Substitutions at the interface of a nanobody with an anthozoan kinase

The nanobody covered a largely helical surface of a serine/threonine kinase from Anthozoa, where arginine and lysine side chains lay beside a patch of aromatic and aliphatic residues. All structures and binding effects were computed, and none was measured.

Target sequence, possibly a single domain: MFYIGITVAVKTFQEDAKIDLVKWEADVLNRFDHPGLPLLFGASLEEKPYRLVLQFHGIDGKCVTFKGAVESMLQVDWVRICKEAADALDFMHKKGFLHNDLKGDNVLLSNDNNAIHPVIIDFGKCRSITNPKRYSLRAKEQRKYSKYHRHIAPELIEGTHPQSCESDIYSYGYLLTQITRSITKNHTVLDNISIACVRRNPLKRPTLSDIILKLK

Starting nanobody: QVQLVESGGGLVQAGGSLRLSCAASRRNLDIAAMAWFRQAPGKEREFVAKISYPPYEITYGDSVKGRFTISRDNAEYLVYLQMDSLKPEDTAVYYCAAGYYSSATGSEEDYDYWGQGTQVTVSS

The two are predicted to dock like this:
């Protein structure tokens, strides 16, 4: 029984979801031991719809995304939140995994010990660093991605490079642009890091170690 | 609906400098690229410069490389074109444009919003 006096989150998959994809996401989650990554309590795989049971993360009992917090101008320590998100992503990379879908909808804010902390979620596109995907998009789809999936690095959209740590760093940089473009407070360090992370040339992007060091 | 307003145009002697500004009527987080185009009398509209964010990228038309510099304000709703070493051939109406596609190029069709233009006249 997963109820031991704590609130849980339940991820319910679509009726047509394949069990292998659900098992993969569960396997990825089971390898994580980091405060910025979700804790898996269990899975329901005996019958559809398939479900994962996860630690609940929220503010005042409500799910709050990074995107939603920026849009509502929530008063939080954005520099610390961005540092902790980079630290969680660095942990994933050191464990040999790429997130491949890092955006504001896939980062939750959680109130813990009277401070708000980020939690990276949704590992449905996660892949091993040794088994990356290379996109093969037609021109029409590339244009669609450049408008609707801007967290995806341009070298992936164009098919010139496979998924990589550098393409995850681009997605992290896109996450930072949501703060620097929306919030009126001056965040010079975040602005500088976001620009560096979203450089077109993946070899010019900083490492997550560099980013963590620059964020206080 | 985003509106773009250019300013800074005028009359300048050859070899001189001007700085154009383009301001958006409001922040629009969906704007991925901003550009300058120009149109001389009797000619087709010509690409001058683009700046995108994200990805962070700057591109110039061949005729202005090394003489013109595009830049943006940290607020990203304000874009500048610094024009140095001006020639009579630079005489044109300069238009600011903005688009939703980070893949936007020097093609006019890549841009969704256009300013009314500002006249730049370079006298010999």

Numbering was sequential along each chain and followed no antibody scheme. Each candidate was made from, and compared with, the incumbent, the best design so far. Throughout, substituted residues belong to the binder and their contact partners to the target.

1. The first candidate combined R27E in CDR1 with P55M and Y56I in CDR2. Arg27 had hydrogen-bonded to the Arg181 backbone, Pro55 lay against Pro154, Tyr170 and Arg200, and Tyr56 touched Ile195 and Val198. In this binder, the substitutions greatly reduced predicted binding. No reliable pose emerged, perhaps because CDR2 needed proline's rigidity.

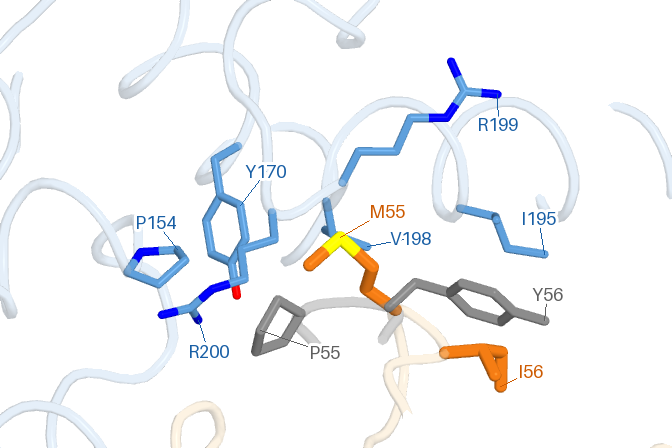
P55M and Y56I near target Pro154, Tyr170, Ile195 and Arg200, with old side chains gray, new ones orange and target residues blue. These views use one predicted model apiece and draw its polar contacts as dashes; the text follows the consensus of the predictions, so the two can differ.

2. N28G, P55F and D110E altered Asn28, whose backbone bonded to Arg181, the proline beside Tyr170, and CDR3's Asp110, which formed a salt bridge with Arg143. The variant's predicted affinity seemed far lower than the incumbent's. The binder could not be placed with confidence; phenylalanine may have crowded the proline's site.

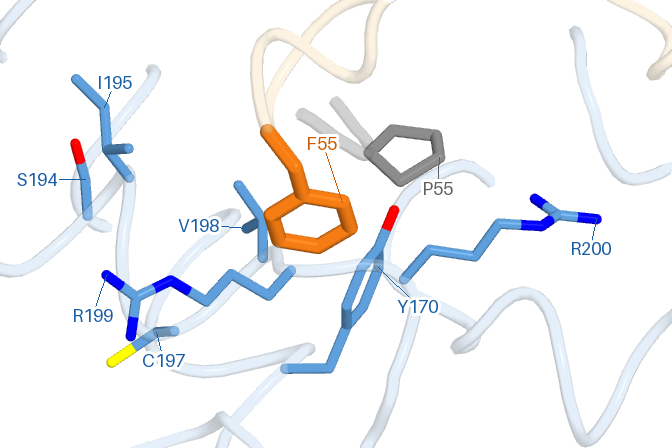
P55F, overlaid on the earlier pose, near target Tyr170, Val198 and Arg200.

3. N28I accompanied Y101F and S102G in CDR3. Asn28 had bonded to Arg181, Tyr101 rested against Arg143 and Lys147, and Ser102 bonded to the Ser146 backbone. According to the prediction, the variant bound far worse than the incumbent. Its pose was uncertain, and losing the serine hydroxyl was one possible cause.

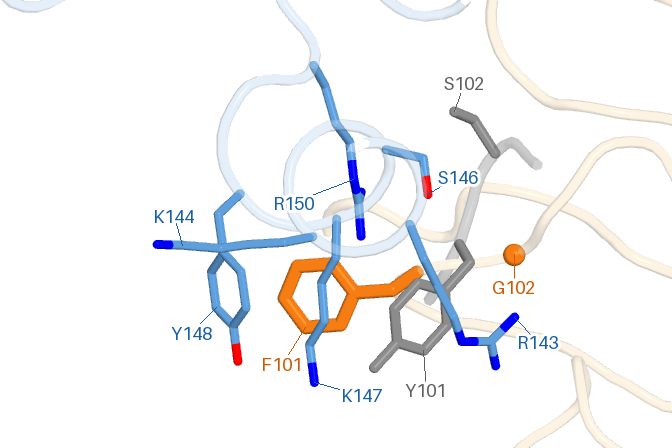
Y101F and S102G, overlaid on the earlier pose, near target Arg143, Ser146 and Lys147.

4. D30F, Y56A and S102E replaced residues whose backbones bonded to Arg150, Val198 and Ser146, respectively. Together they sharply reduced computed binding. No dependable complex was obtained. Alanine probably gave up the tyrosine's packing against Ile195, and glutamate could not donate a side-chain hydrogen bond as serine could.

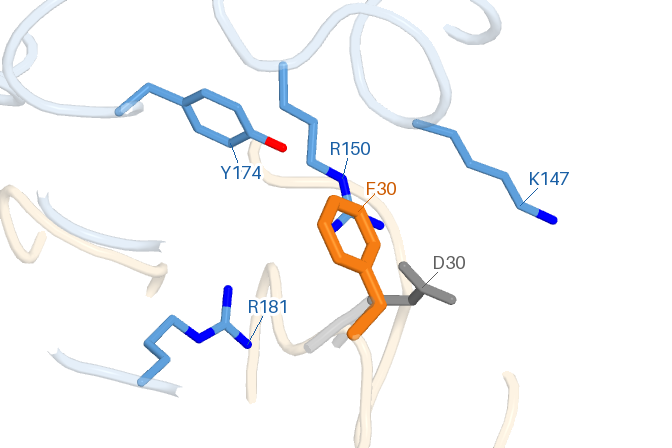
D30F, overlaid on the earlier pose, near target Lys147, Arg150 and Tyr174.

5. P54A, Y100E and S102T changed Pro54, which lay against Tyr174 and Val198, Tyr100, which touched Lys147 and Arg150, and the serine bonded to Ser146. Modelled affinity appeared higher than the incumbent's, and all three were carried forward. Ala54 kept the packing and added a backbone hydrogen bond to Tyr170, Glu100 formed a salt bridge with Lys147, and Thr102 retained serine's bonds while packing against Ser146 and Arg150. Charge pairing and threonine's extra methyl plausibly outweighed contacts lost by binder Tyr53.

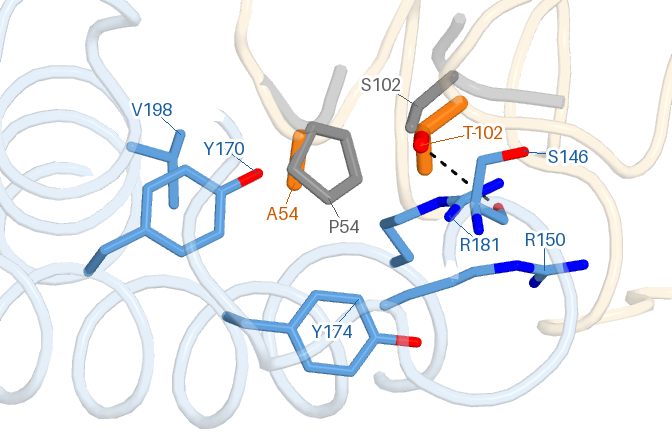
P54A and S102T among target Ser146, Arg150, Tyr170, Tyr174 and Val198.

6. Y53D and P55Y replaced the CDR2 tyrosine resting on Arg181 and the proline against Tyr170 and Arg200. The variant was predicted to bind far worse than the incumbent. No convincing pose remained, suggesting that a negative charge could not substitute for aromatic packing, or that position 55 was again overfilled.

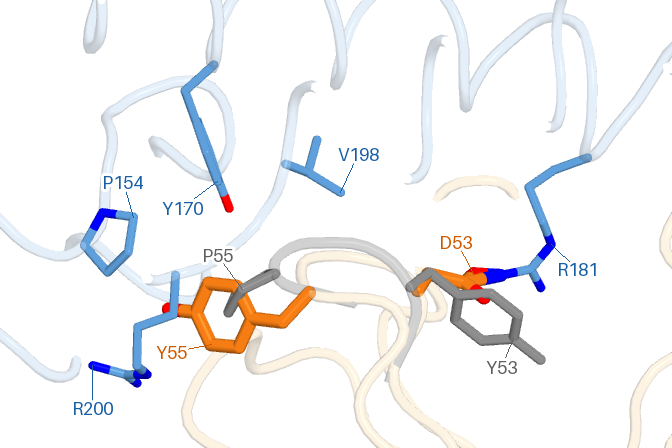
Y53D and P55Y near target Tyr170, Arg181 and Arg200.

7. L29V shortened a CDR1 leucine touching Arg150 and Arg181, and D110R reversed the charge paired with Arg143. In this binder, the pair greatly weakened predicted binding. The complex was unresolved, with repulsion between the new arginine and target Arg143 a likely contributor.

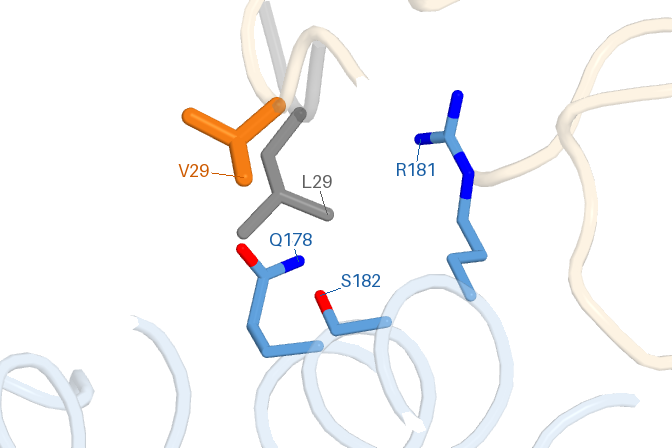
L29V, overlaid on the earlier pose, near target Gln178, Arg181 and Ser182.

8. D30Y and A32V changed CDR1 residues that met Arg150, Asp30 through its backbone and Ala32 by packing. Computed affinity seemed higher, and this candidate became the incumbent. Tyr30 kept the backbone bond and also lay against Arg150, whereas Val32 made only glancing contact. Elsewhere, binder Glu100 gained a salt bridge to target Arg150 and binder Arg27 reached target Glu71 and Met73, while binder Leu29 loosened. An aromatic ring suits arginine's flat cationic group, which may explain the gain, although neither substitution was tested alone.

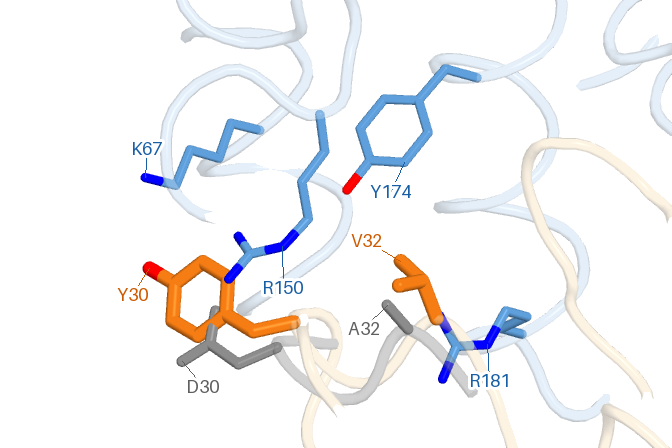
D30Y and A32V near target Lys67, Arg150, Tyr174 and Arg181.

9. R27E and Y101L replaced the arginine now contacting Glu71, Met73 and Ser182, and the tyrosine against Arg143 and Lys147. According to the prediction, the variant bound worse than the incumbent. Leu101 still packed, but Glu27 only grazed Arg181, and binder framework Arg72 lost its salt bridge to target Asp191. Glutamate may have been poorly suited to the neighbourhood of target Glu71.

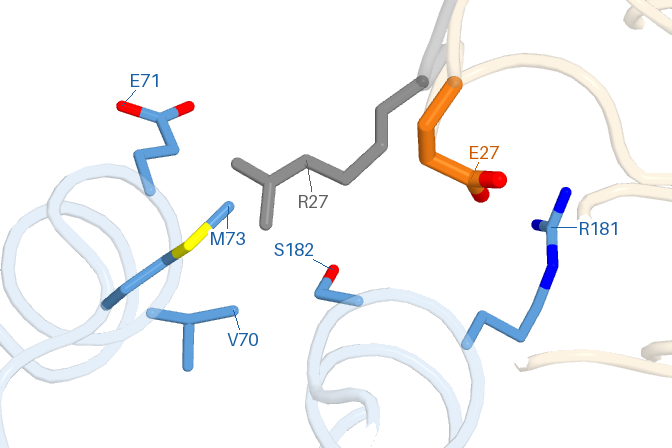
R27E near target Glu71, Met73, Arg181 and Ser182.

10. R27F changed the same arginine beside Glu71 and Met73, and L29V a leucine now only brushing the surface around Gln178. These substitutions markedly reduced modelled binding. Both new residues contacted Arg181, but binder Glu100 lost its salt bridge to Arg150 and binder Thr102 its bonds to Ser146. Changes in CDR1 thus appeared to unsettle CDR3.

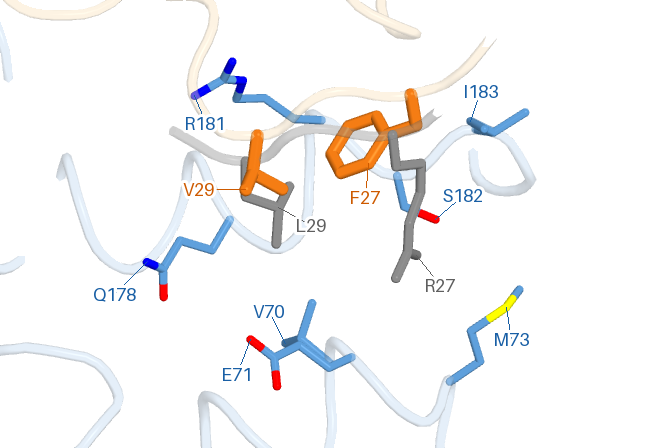
R27F and L29V near target Glu71, Met73, Gln178 and Arg181.

11. A54Q, E57D and T102D altered the alanine against Tyr174 and Val198, the CDR2 glutamate paired with Arg200, and the threonine on Ser146 and Arg150. Predicted affinity appeared far lower than the incumbent's. The binder shifted, with Gln54 bonding to the Arg150 backbone and both aspartates pairing with Arg200, while binder Arg27 lost its contacts. The new polar partnerships may have drawn the loops out of register.

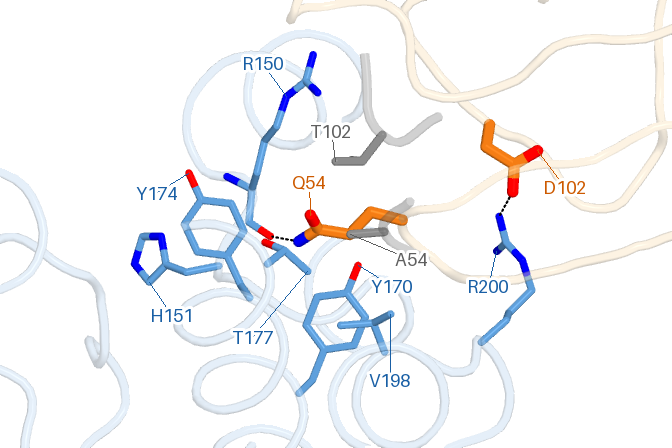
A54Q and T102D near target Arg150, Tyr174 and Arg200.

12. L29V, at the leucine skimming Gln178 and Arg181, was paired with Y101Q, which removed the ring against Arg143 and Lys147. The variant was expected to bind worse than the incumbent. Val29 remained peripheral, Gln101 packed against Ser146 and Lys147, and binder Glu109 lost its backbone bond to target Arg143. The tyrosine may have helped to organize neighbouring CDR3 contacts.

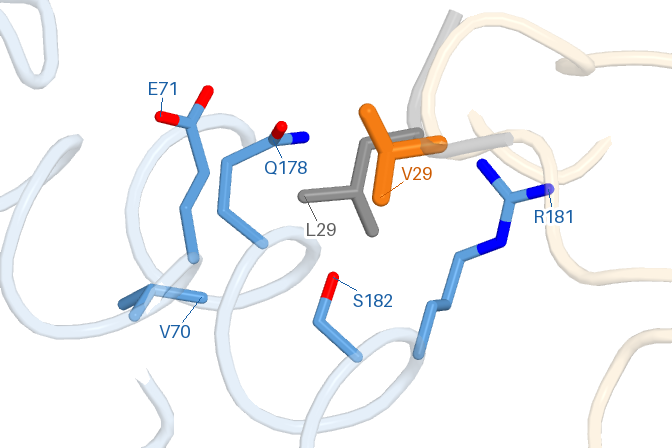
L29V near target Val70, Gln178, Arg181 and Ser182.

13. I31T changed a CDR1 residue whose backbone bonded to Arg181, and D112G removed a CDR3 carboxylate paired with Lys147. In this binder, they greatly reduced computed binding. The pose moved, leaving Thr31 with marginal contacts and Gly112 with no consistent partner. Either original residue could have served as an anchor.

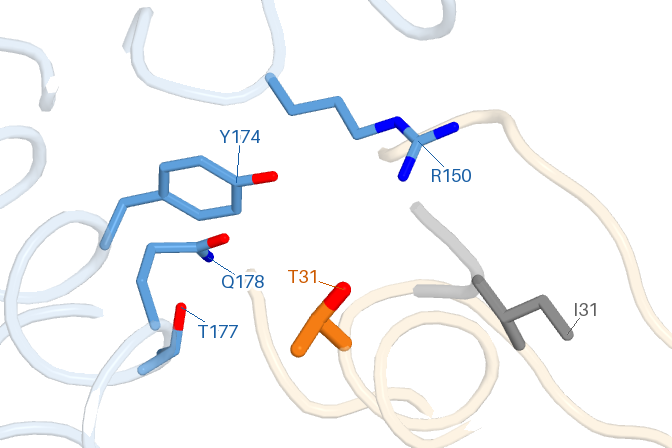
I31T near target Arg150 and Tyr174, with the old binder overlaid on the new pose.

14. A54L enlarged the alanine against Tyr174 and Val198, and D110N neutralized the partner of Arg143. Modelled affinity seemed far below the incumbent's. Leu54 kept the packing, but Asn110 made no lasting contact, and binder Arg27 and Glu100 lost interactions. Both the missing charge and the added bulk were plausible causes.

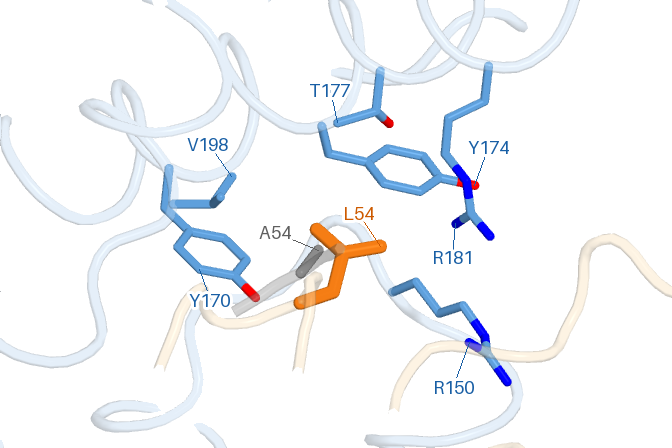
A54L near target Tyr170, Tyr174 and Val198.

15. E100N and D110Q put amides in place of Glu100, which engaged Lys147 and Arg150, and Asp110, which paired with Arg143. According to the prediction, the variant bound far worse than the incumbent. No trustworthy pose was found, consistent with this basic surface needing acidic partners.

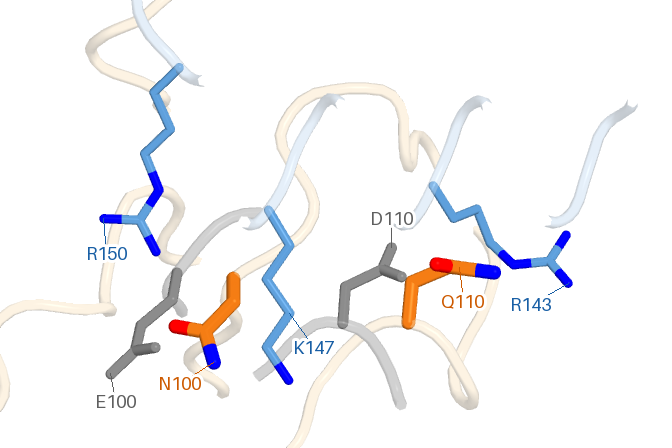
E100N and D110Q near target Arg143, Lys147 and Arg150.

16. L29S, V32Q and Y56Q replaced Leu29 and Val32, both lightly touching Tyr174 and Arg181, and Tyr56, which lay on Ile195. The combination severely reduced predicted binding. The binder's placement was uncertain, possibly because polar side chains poorly replaced hydrophobic packing at the interface or within the loops.

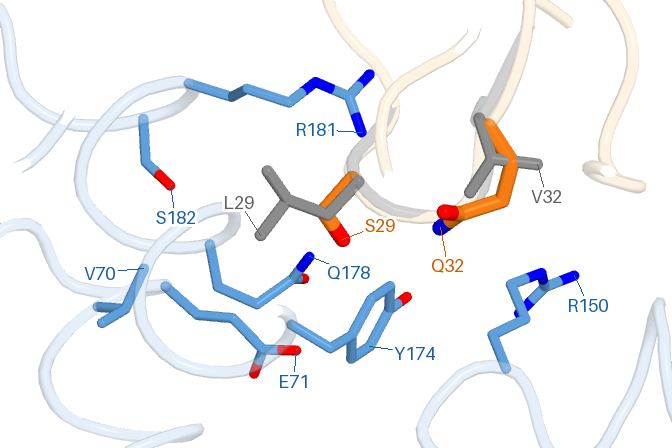
L29S and V32Q, overlaid on the earlier pose, near target Arg150, Tyr174 and Arg181.

17. P55W, T102Y and S103N enlarged the proline against Pro154 and Arg200 and the hydroxyl-bearing CDR3 residues bonded to Ser146. Computed affinity appeared much lower than the incumbent's. No clear binding mode emerged, and crowding at either site could have been responsible.

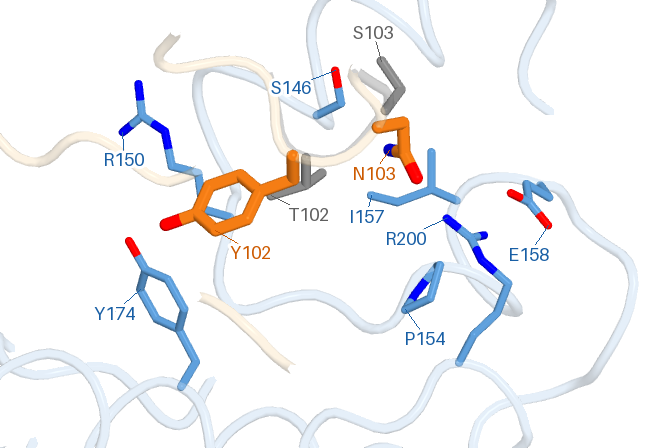
T102Y and S103N, overlaid on the earlier pose, near target Ser146, Arg150 and Ile157.

18. P55W, at the proline touching Pro154 and Arg200, was combined with E109S, at a CDR3 residue whose backbone bonded to Arg143. The variant was predicted to bind far worse than the incumbent and had no reliable pose. Since serine could in principle keep a backbone bond, the bulky tryptophan was the likelier cause.

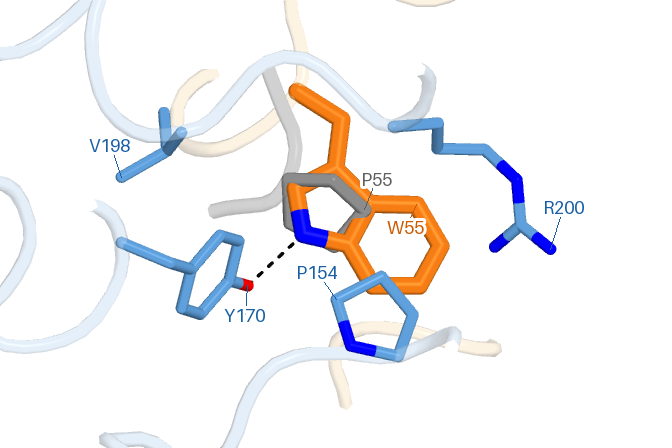
P55W near target Pro154, Tyr170, Val198 and Arg200.

The best design was candidate 8, which carried D30Y, A32V, P54A, Y100E and S102T. Its interface was modelled with confidence, and its predicted binding was far better than that of the starting nanobody.

Final sequence: QVQLVESGGGLVQAGGSLRLSCAASRRNLYIVAMAWFRQAPGKEREFVAKISYAPYEITYGDSVKGRFTISRDNAEYLVYLQMDSLKPEDTAVYYCAAGEYTSATGSEEDYDYWGQGTQVTVSS

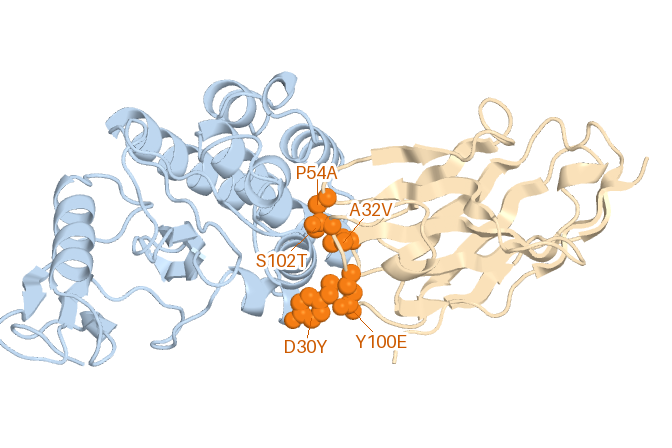
The final complex, with the target pale blue, the binder pale orange and side chains that differ from the start as orange spheres.

Because substitutions were always made in groups, preferences at individual positions remained inferences. The predictions favored an acidic CDR3, with binder Glu100, Asp110 and Asp112 pairing with target Arg150, Arg143 and Lys147, and small hydroxyl-bearing residues at 102 and 103 bonding to target Ser146. They favored binder tyrosines at 30, 53 and 101 against basic side chains and at 56 against target Ile195. In CDR2, compact Ala54 and Pro55 suited the patch around target Pro154, Tyr174 and Val198, while Glu57 paired with target Arg200. Binder Arg27, the Ile31 backbone and framework Arg72, Asn74 and Tyr77 completed the interface around target Glu71, Arg181 and Asp191. The predictions disfavored candidates that enlarged position 55, put long side chains at 54, replaced Arg27 or Tyr101, or removed negative charge from CDR3.